# Designing an antibody against a lysine-rich helical face of a Dissulfuribacter beta-lactamase

## The target and its site

The target is a protein annotated as a beta-lactamase from Dissulfuribacter thermophilus, possibly only one domain of it.

Target sequence: MFGLGVSQDYAKAAYWYQKAAEKEDPDAMYYLAFMYHLGHGVSQDYAKAFYWYQKAAEKGEPKAMNSLGSMYKLGHGVSQDYAKAVYWYRKAAELGDSWAMYHLGQMYENGQGVPQSYEKAVYWYRKAAELGNKTAKAKLQRDKKKY

The site lies mostly on helices. One end is aromatic, with Y10, Y17, Y30, Y31 and F34. The other is basic, with R126, K134, K137 and R142, and the short G132–N133 loop sits beside it. W99, Y102, Q106 and N110 lie on further helices of the site.

The binder is an antibody Fv, numbered sequentially along each chain.

Starting design: VH: EVKLEESGGGLVQPGGSMKLSCAASGFFISEYDIDWVRQSPEKGLEWVAEILIEDDGVAIHYAESVKGRFTVSRDDSKSSVYLQMNSLRAEDTGIYYCSGNSYRYWGQGTLVTVSA VL: QVVLTQSPGIMSASPGEKVTITCSASSSVEWMYWFQQKPGTSPKLWIYSTSKLASGVPARFRGSGSGTSYSLTISRMEAEDAATYYCQQDDYYPETFGGGTKLEIK

Predicted complex (target, then binder):
């Protein structure tokens, strides 16, 4: 019973985000894309998620830039492209998005779209951690031996 | 507006069980880490458990004093995180808070009293 | 486990006085966090990553320190600053809080 009520709330949220996104609100564009990405309140649809993330990123929304990077990294809604993933992660990181800093660190650690470098990976993980990103902090502690 | 709201606290006998809920509004529960912190006059603020965002899902960590007795779970469809507390002891008495986004958001807390 | 020891446990300050609260860690940590709590309310993030003020925190507050020695400073005490302050670290599991410093207005 509670799941039905929460499901209706997500559908109502998707409706209002759609209206605001059509008025070019970048936060609404991002959250609408997020809902399509995960199938919350709408059927999951990577192509629609990519479309709305791209619109939000063009409006300067850093969370959308970070999500675009992930879609290129994983090939969701678009062909996989590590160079484009790095491009969007770097743009979001330059705007202070701590998740983009974390993801950029992973790209360097794994040599995806950039030459592999533990030094550069640690640099970006530390920047994310300095902004309070707990996942980056945990990463630094767990992988201390590699660095 | 971002809100966290705890519920499910109350009076319970030692050895009993209780499930706390942390409901999120104004953001998606899957966006941020959630920590459970409790407070008592004897121990002050004490970290209890954490659900942390990772690439392939979540990582869950527990304080040693609750490991094996408490379980954290998340239900994205209900926008909620839960703390299942089993084998409760008197020292588990306190106000339980959920906190999100690296402690930037806090609920008002829910009181758990473990007393015979 | 990293033990955080706050000093003093309780103190008073007159309006306009400089206040310093200390937090000593049993082993080195990289980042210290500070929380403010008033009676009947939840803790509030006050200072994160040692020196960064959380949203809405007055500029008279300052965080500093490194290694095992950290402090929270109020340049000029105001009545609204009367509260209990807790330091916290999350560099290592388990995360730990200090015992708190109760700051009262004279």
């Amino acid at each position: 019973m509670f799941g039905l009520g929460v499901s209706q709330d997500y559908a109502k949220a998707a409706y209002w985000y759609q209206k605001a996104a059509e008025k070019e609100d970048p936060d609404a564009m991002y959250y609408l894309a997020f809902m399509y990405h995960l199938g919350h309140g709408v059927s999951q649809d990577y192509a629609k998620a990519f479309y709305w993330y791209q619109k939000a990123a063009e409006k300067g929304e850093p969370k959308a830039m970070n999500s675009l990077g992930s879609m290129y990294k994983l090939g969701h809604g678009v062909s996989q492209d590590y160079a484009k993933a790095v491009y969007w992660y770097r743009k979001a990181a330059e705007l202070g998005d701590s998740w983009a800093m974390y993801h950029l660190g992973q790209m360097y650690e794994n040599g995806q779209g950039v030459p592999q470098s533990y030094e550069k990976a640690v640099y970006w993980y530390r920047k994310a951690a300095e902004l309070g990103n707990k996942t980056a902090k945990a990463k630094l502690q767990r992988d201390k031996k590699k660095y | 507006e971002v809100k966290l709201e705890e519920s499910g606290g109350g009076l319970v006998q030692p050895g009993g069980s209780m499930k706390l809920s942390c409901a999120a509004s104004g953001f998606f529960i899957s966006e941020y880490d959630i920590d459970w912190v409790r407070q008592s006059p004897e121990k002050g603020l004490e970290w209890v458990a954490e659900i942390l965002i990772e690439d392939d899902g979540v990582a869950i960590h527990y304080a040693e004093s609750v490991k094996g007795r408490f379980t954290v779970s998340r239900d994205d469809s209900k926008s909620s995180v839960y703390l299942q507390m089993n084998s409760l002891r008197a020292e588990d008495t306190g106000i339980y808070y959920c906190s999100g986004n690296s402690y930037r958001y806090w609920g008002q807390g829910t009181l758990v009293t473990v007393s015979a | 486990q990293v033990v955080l020891t706050q000093s003093p446990g309780i103190m008073s300050a007159s309006p306009g006085e400089k206040v310093t609260i200390t937090c000593s860690a049993s082993s080195s940590v990289e980042w210290m966090y500070w929380f403010q709590q008033k009676p009947g309310t939840s803790p509030k993030l006050w200072i994160y990553s040692t020196s960064k003020l959380a949203s809405g925190v007055p500029a008279r507050f300052r965080g500093s320190g490194s290694g095992t020695s950290y402090s929270l400073t109020i340049s000029r005490m105001e009545a609204e600053d009367a509260a209990t302050y807790y330091c916290q670290q999350d560099d290592y599991y388990p995360e730990t809080f200090g015992g708190g410093t109760k700051l009262e207005i004279k």

Its heavy chain points D35 and E50 at K134, and E54 at R142. Its light chain points E30 at R126, D90 at K137 and E95 at K134. Every structure and every judgment of binding below comes from computation, not from experiment.

## The lysine cluster and CDR-H2

The first mutant, light Y33D + light D91E + light E95D, is computed to be favorable and becomes the parent sequence. Y33, in CDR-L1, hydrogen-bonds to target K137 and packs against it, while D33 makes only marginal contact there. In CDR-L3, D95 keeps the salt bridge to K134 that E95 made, and residue 91 stays at the fringe of Q141 as either acid. The contacts alone do not account for the gain; an added negative charge near K137 may contribute.

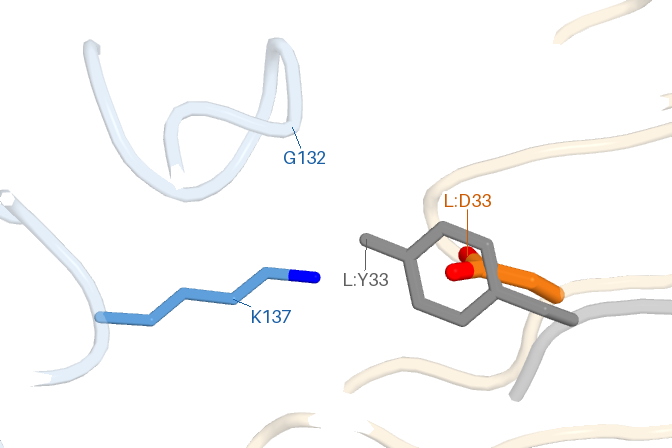
Light Y33D beside target residues G132 and K137, with the old side chain in gray, the new one in orange and the target in blue. Dashes in these pictures mark polar contacts in a single prediction; the discussion ignores those that don't recur across predictions.

Heavy L52I + heavy E54Y + light E91D is computed to be unfavorable, so the parent sequence stands. In CDR-H2, L52 packs on target K134 and T135, but I52 only grazes T135 and A138. E54 gives up its salt bridge with R142; Y54 instead hydrogen-bonds to R142 and packs on A138, K139 and R142. Light D91 gains a salt bridge to K137, yet the pose shifts and heavy F28 loses M35. A likely factor is that neutral tyrosine cannot replace the charge pairing with R142.

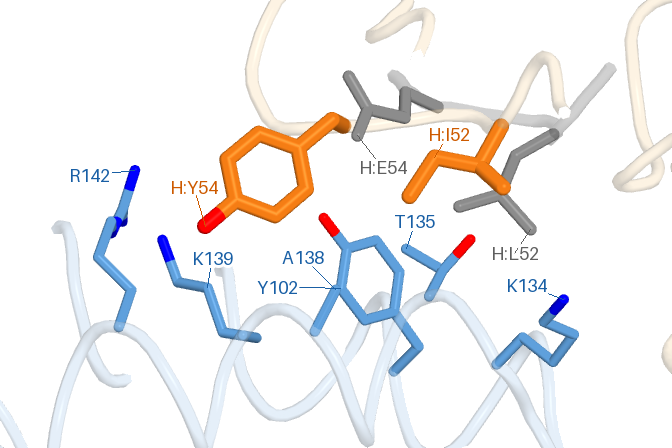
Heavy E54Y and L52I near target residues Y102, K134, T135, A138, K139 and R142.

Heavy D55E + light E30D + light Y92E is computed to be neutral, and the parent sequence is kept. In CDR-H2, D55 hydrogen-bonds to target Q106, whereas the longer E55 forms a salt bridge with K73. Light D30, in CDR-L1, preserves the salt bridge to R126. Light E92, in CDR-L3, loses the packing on Q141 and the hydrogen bond to K144 that Y92 provides. The new charge pair and the lost tyrosine contacts may roughly cancel.

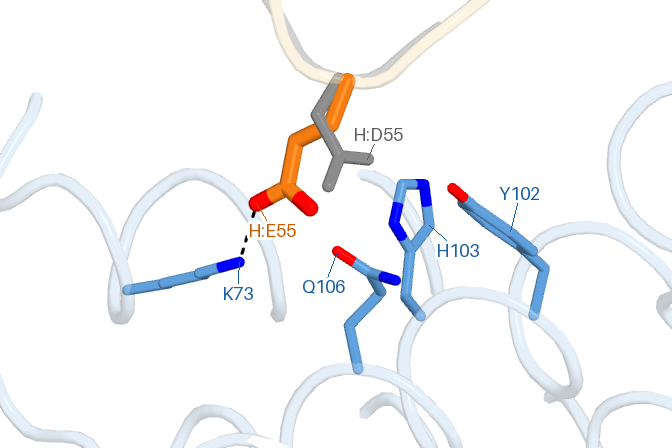
Heavy D55E near target residues K73, Y102, H103 and Q106.

## CDR-H1 and the light-chain rim

Heavy E31K + light Y48E is computed to be strongly unfavorable and is not carried forward. E31, in CDR-H1, forms a salt bridge with target K63; K31 instead hydrogen-bonds to Y30 and packs on F34. On the light-chain framework, Y48 packs against L131, a contact that E48 almost entirely loses. Placing a positive charge near K63 is a plausible cause, but the two mutations cannot be separated.

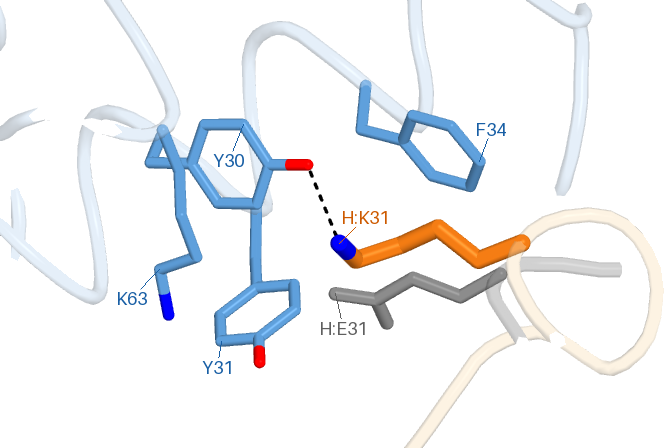
Heavy E31K near target residues Y30, Y31, F34 and K63.

Heavy E50L + heavy Y103P is computed to be unfavorable, leaving the parent sequence in place. In CDR-H2, E50 makes a salt bridge with target K134; L50 still packs on that lysine but cannot pair with its charge, which probably costs binding. In CDR-H3, the marginal contact of Y103 with K134 disappears in P103. Nearby, S102 loses its packing on K134 and R104 its hydrogen bond to the L131 backbone. New hydrogen bonds from heavy D33 to T135 do not make up the difference.

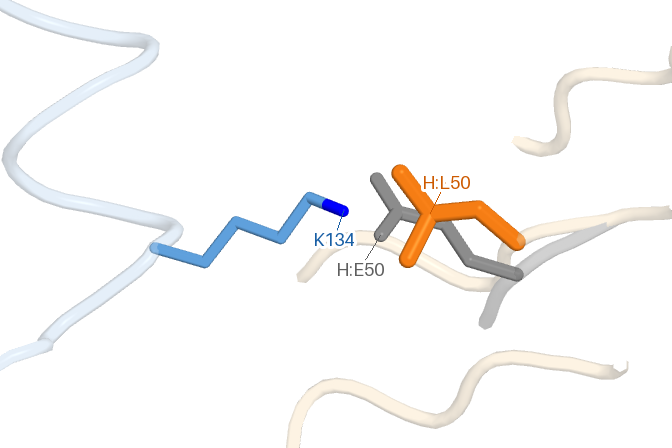
Heavy E50L beside target residue K134.

Heavy I53S + light E30K + light W31Y is computed to be strongly unfavorable, and the parent sequence remains. There, I53 in CDR-H2 packs on target W99 and its backbone hydrogen-bonds to T135. In CDR-L1, E30 pairs with R126 while W31 covers A129, E130 and K137. The model finds no reliable placement for the mutant, so its own contacts cannot be read. One likely problem is K30, which would set a positive charge against R126.

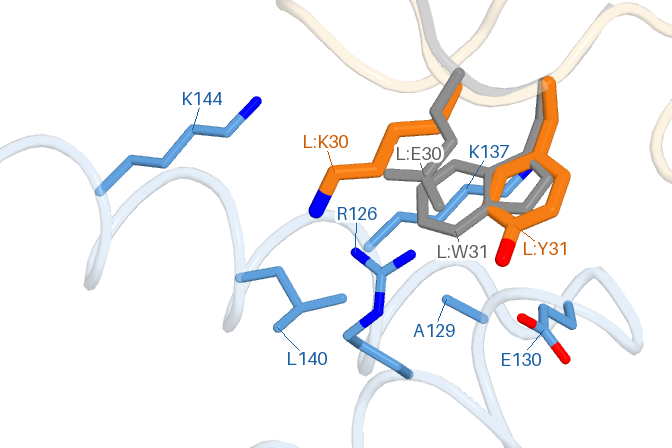
Light W31Y and E30K, with the variant laid onto the earlier design's pose, near target residues R126, A129, E130, K137, L140 and K144.

## The surface around K73 and W99

Heavy E31Q + heavy D55Q is computed to be favorable and becomes the new parent sequence. Q31, in CDR-H1, gives up the salt bridge to target K63 and only skims Y30, S67 and W99. In CDR-H2, D55 reaches Q106, but Q55 hydrogen-bonds to K73, N110 and Q112 and also packs on N110. The pose shifts: heavy F28 now reaches H37 and L38, and heavy Y32 packs on W99, although L52 leaves K134. A neutral, polar amide appears to suit the mixed polar surface facing position 55.

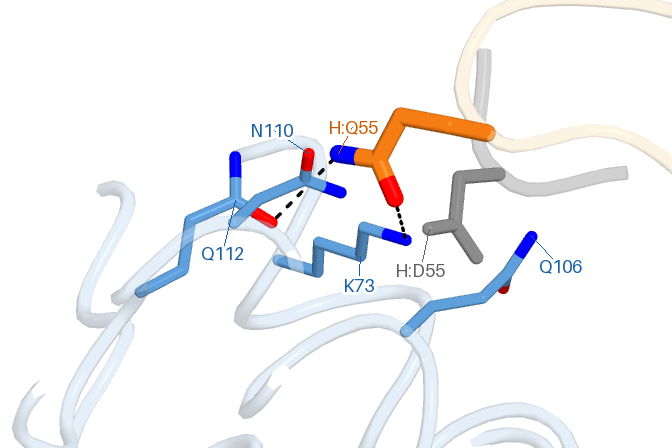
Heavy D55Q, with the old binder laid onto the new pose, near target residues K73, Q106, N110 and Q112.

Heavy F28L + heavy D33G + light W31K is computed to be strongly unfavorable and is dropped. In the parent sequence, two CDR-H1 residues do much of the work: F28 packs on target F34, H37 and L38, while D33 packs on W99 and K134 and hydrogen-bonds to T135. Light W31 packs on A129, E130 and K137. No trustworthy pose emerges for the mutant. Glycine has no side chain with which to replace the contacts of D33, a probable part of the loss.

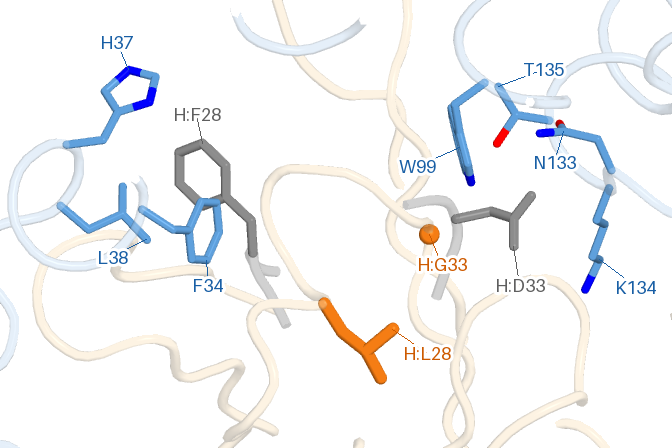
Heavy F28L and D33G near target residues F34, H37, L38, W99, N133, K134 and T135.

Heavy Y32L + heavy S102P + light Y48W is computed to be strongly unfavorable, so nothing changes in the parent sequence. Its Y32, in CDR-H1, packs on target W99, and its S102, in CDR-H3, hydrogen-bonds to the backbone of G132 and K134. Light Y48 packs on L131. The mutant's pose is too uncertain to show what replaces these contacts. Proline lacks the hydroxyl that serine uses here, which may be one reason among several.

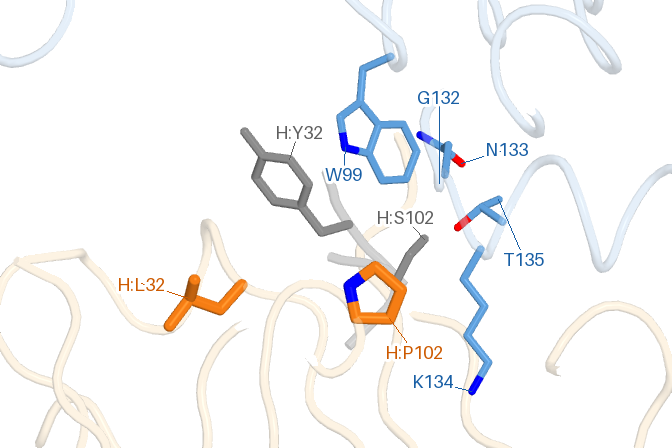
Heavy S102P and Y32L near target residues W99, G132, N133, K134 and T135.

## The G132 loop and the surfaces beside it

Light S49T + light D95F is computed to be unfavorable, and the parent sequence holds. S49, in CDR-L2, hydrogen-bonds to the backbone of target E130 and G132; T49 retains only the E130 bond, though it also packs on that residue. In CDR-L3, the salt bridge from D95 to K134 gives way to a faint touch from F95. The pose moves too, and heavy Y32 loses W99. Losing the negative charge opposite K134 is a reasonable suspect.

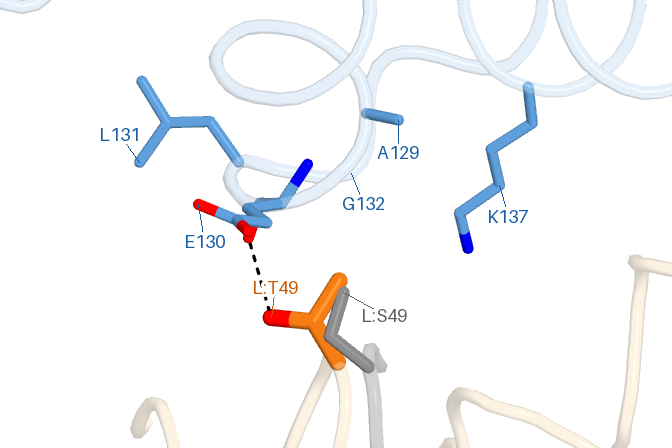
Light S49T near target residues A129, E130, L131, G132 and K137.

Heavy Q55E + heavy N101F + light E91H is computed to be strongly unfavorable and is set aside. In the parent sequence, Q55 hydrogen-bonds to target K73, N110 and Q112, and N101 in CDR-H3 hydrogen-bonds to W99. Light E91 lies at the margin of K137 and Q141. The mutant has no dependable modelled pose. Phenylalanine cannot make the side-chain hydrogen bond of N101, which may matter, but the mutations are not isolated.

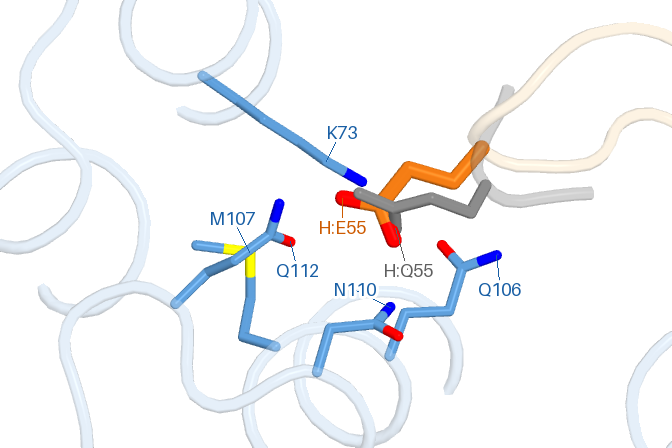
Heavy Q55E, with the variant laid onto the earlier design's pose, near target residues K73, Q106, M107, N110 and Q112.

Heavy Q31M + heavy Q55E + light E30D is computed to be unfavorable, and the parent sequence is retained. M31 packs on target Y31 and F34, where Q31 has only light contacts. E55 gains a salt bridge with K73 but loses N110 and Q112, while light D30 still pairs with R126. The pose shifts, taking heavy F28 off H37 and L38 and heavy Y32 off W99. The charge gained at K73 may not repay the wider polar contacts of Q55.

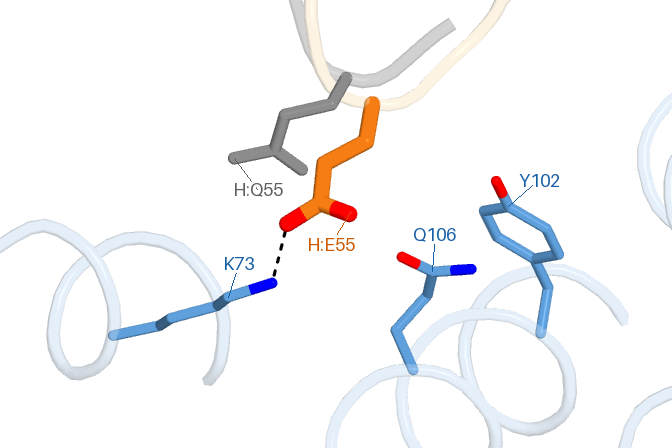
Heavy Q55E, with the old binder laid onto the new pose, near target residues K73, Y102 and Q106.

Heavy E54Y + heavy R104W is computed to be strongly unfavorable, so the parent sequence survives intact. E54 here has only marginal contacts with target Y102, Q106 and K139, and Y54 packs on K139. In CDR-H3, R104 hydrogen-bonds to the L131 backbone, while W104 has no lasting contact. Heavy D33 also loses its packing on W99 and K134. Tryptophan's bulk and its different polarity probably fit poorly where arginine sat.

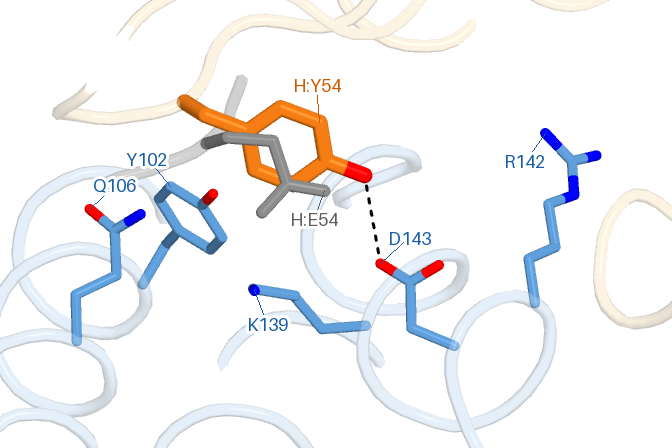
Heavy E54Y near target residues Y102, Q106, K139, R142 and D143.

## From the aromatic end to the G132 loop

Heavy G26L + heavy F28M + light Y93L is computed to be favorable and becomes the parent sequence. In CDR-H1, G26 only brushes target F2 and Y31, whereas L26 packs on Y17 and Y31. M28 keeps the packing of F28 on F34, H37 and L38. Light residue 93, in CDR-L3, has no steady contact before or after. Heavy A24 adds a backbone hydrogen bond to Y10, and L52 returns to K134. The added hydrophobic surface of L26 against the tyrosines is a likely contributor.

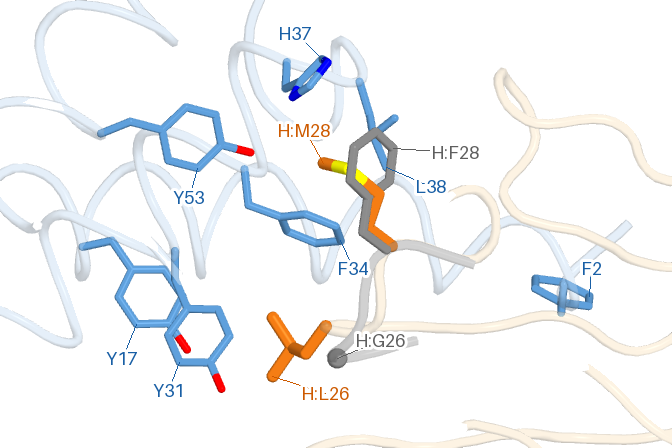
Heavy F28M and G26L near target residues F2, Y17, Y31, F34, H37, L38 and Y53.

Heavy S102T + light Y92R is computed to be strongly unfavorable and is not adopted. T102 keeps the hydrogen bonds to the backbone of target G132 and K134, trading packing on N133 for packing on G132. Light Y92 packs on Q141, but R92 finds no stable partner. Heavy L26 also loses Y31, and D33 loses its bond to the T135 backbone. An added positive charge near this basic surface may hurt, though the contacts do not fully explain so large a drop.

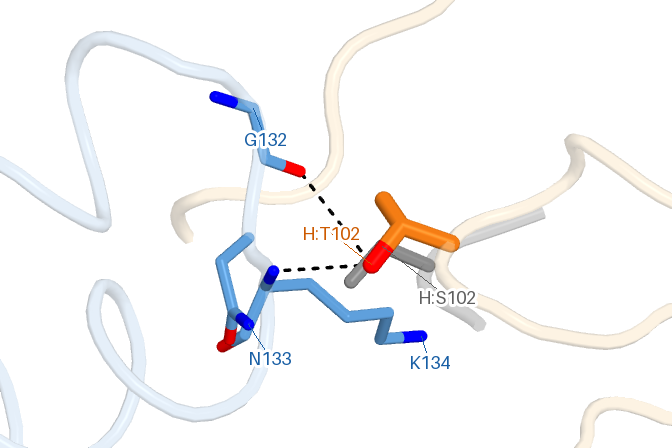
Heavy S102T near target residues G132, N133 and K134.

## The resulting design

The best design overall is the parent sequence created by heavy G26L + heavy F28M + light Y93L. It also carries heavy E31Q + D55Q and light Y33D + D91E + E95D. It is predicted to bind far better than the starting design, with a confidently modelled interface.

Final design: VH: EVKLEESGGGLVQPGGSMKLSCAASLFMISQYDIDWVRQSPEKGLEWVAEILIEQDGVAIHYAESVKGRFTVSRDDSKSSVYLQMNSLRAEDTGIYYCSGNSYRYWGQGTLVTVSA VL: QVVLTQSPGIMSASPGEKVTITCSASSSVEWMDWFQQKPGTSPKLWIYSTSKLASGVPARFRGSGSGTSYSLTISRMEAEDAATYYCQQDEYLPDTFGGGTKLEIK

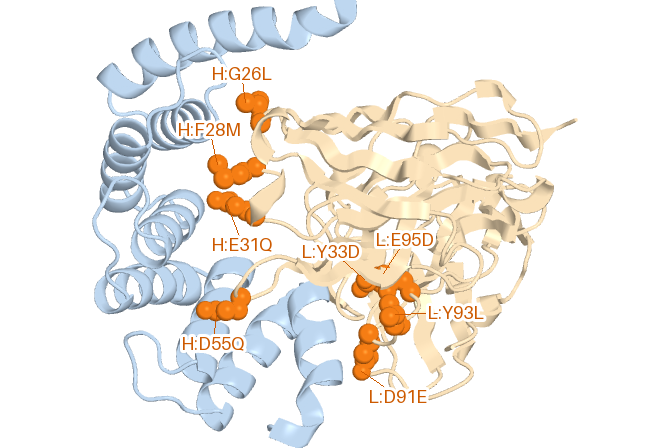
The whole final complex, with the target in pale blue, the binder in pale orange and the side chains that differ from the start as orange spheres.

## What this target wants from a binder

The predictions favor negative charge against the basic end of the site. Heavy D35 and E50 and light D95 converge on target K134, light D90 pairs with K137, light E30 with R126 and heavy E54 with R142. Aspartate also keeps the light-chain pairings at positions 30 and 95. Mutants that neutralize heavy 50, heavy 54 or light 95 are all predicted to be worse, though always alongside other mutations.

At the aromatic end, CDR-H1 is best served by hydrophobic side chains: L26 on Y17 and Y31, and M28 on F34, H37 and L38. Y32 belongs against W99, and D33 against T135 and K134. Glutamine suits heavy 31 and 55, where it accompanies a predicted gain. At 55, glutamate is neutral when it replaces aspartate, but it appears only in weaker mutants when it replaces glutamine.

Around the G132 loop, the predictions favor keeping small or polar side chains that reach the target's backbone: heavy S102 and R104, and light S49. Light W31 and Y48 supply aromatic cover over A129, E130, K137 and L131.

Above all, be wary of new positive charge. Lysine at heavy 31, light 30 or light 31, and arginine at light 92, each occur in a strongly unfavorable mutant. None was tested alone, so this is a consistent warning rather than an isolated effect.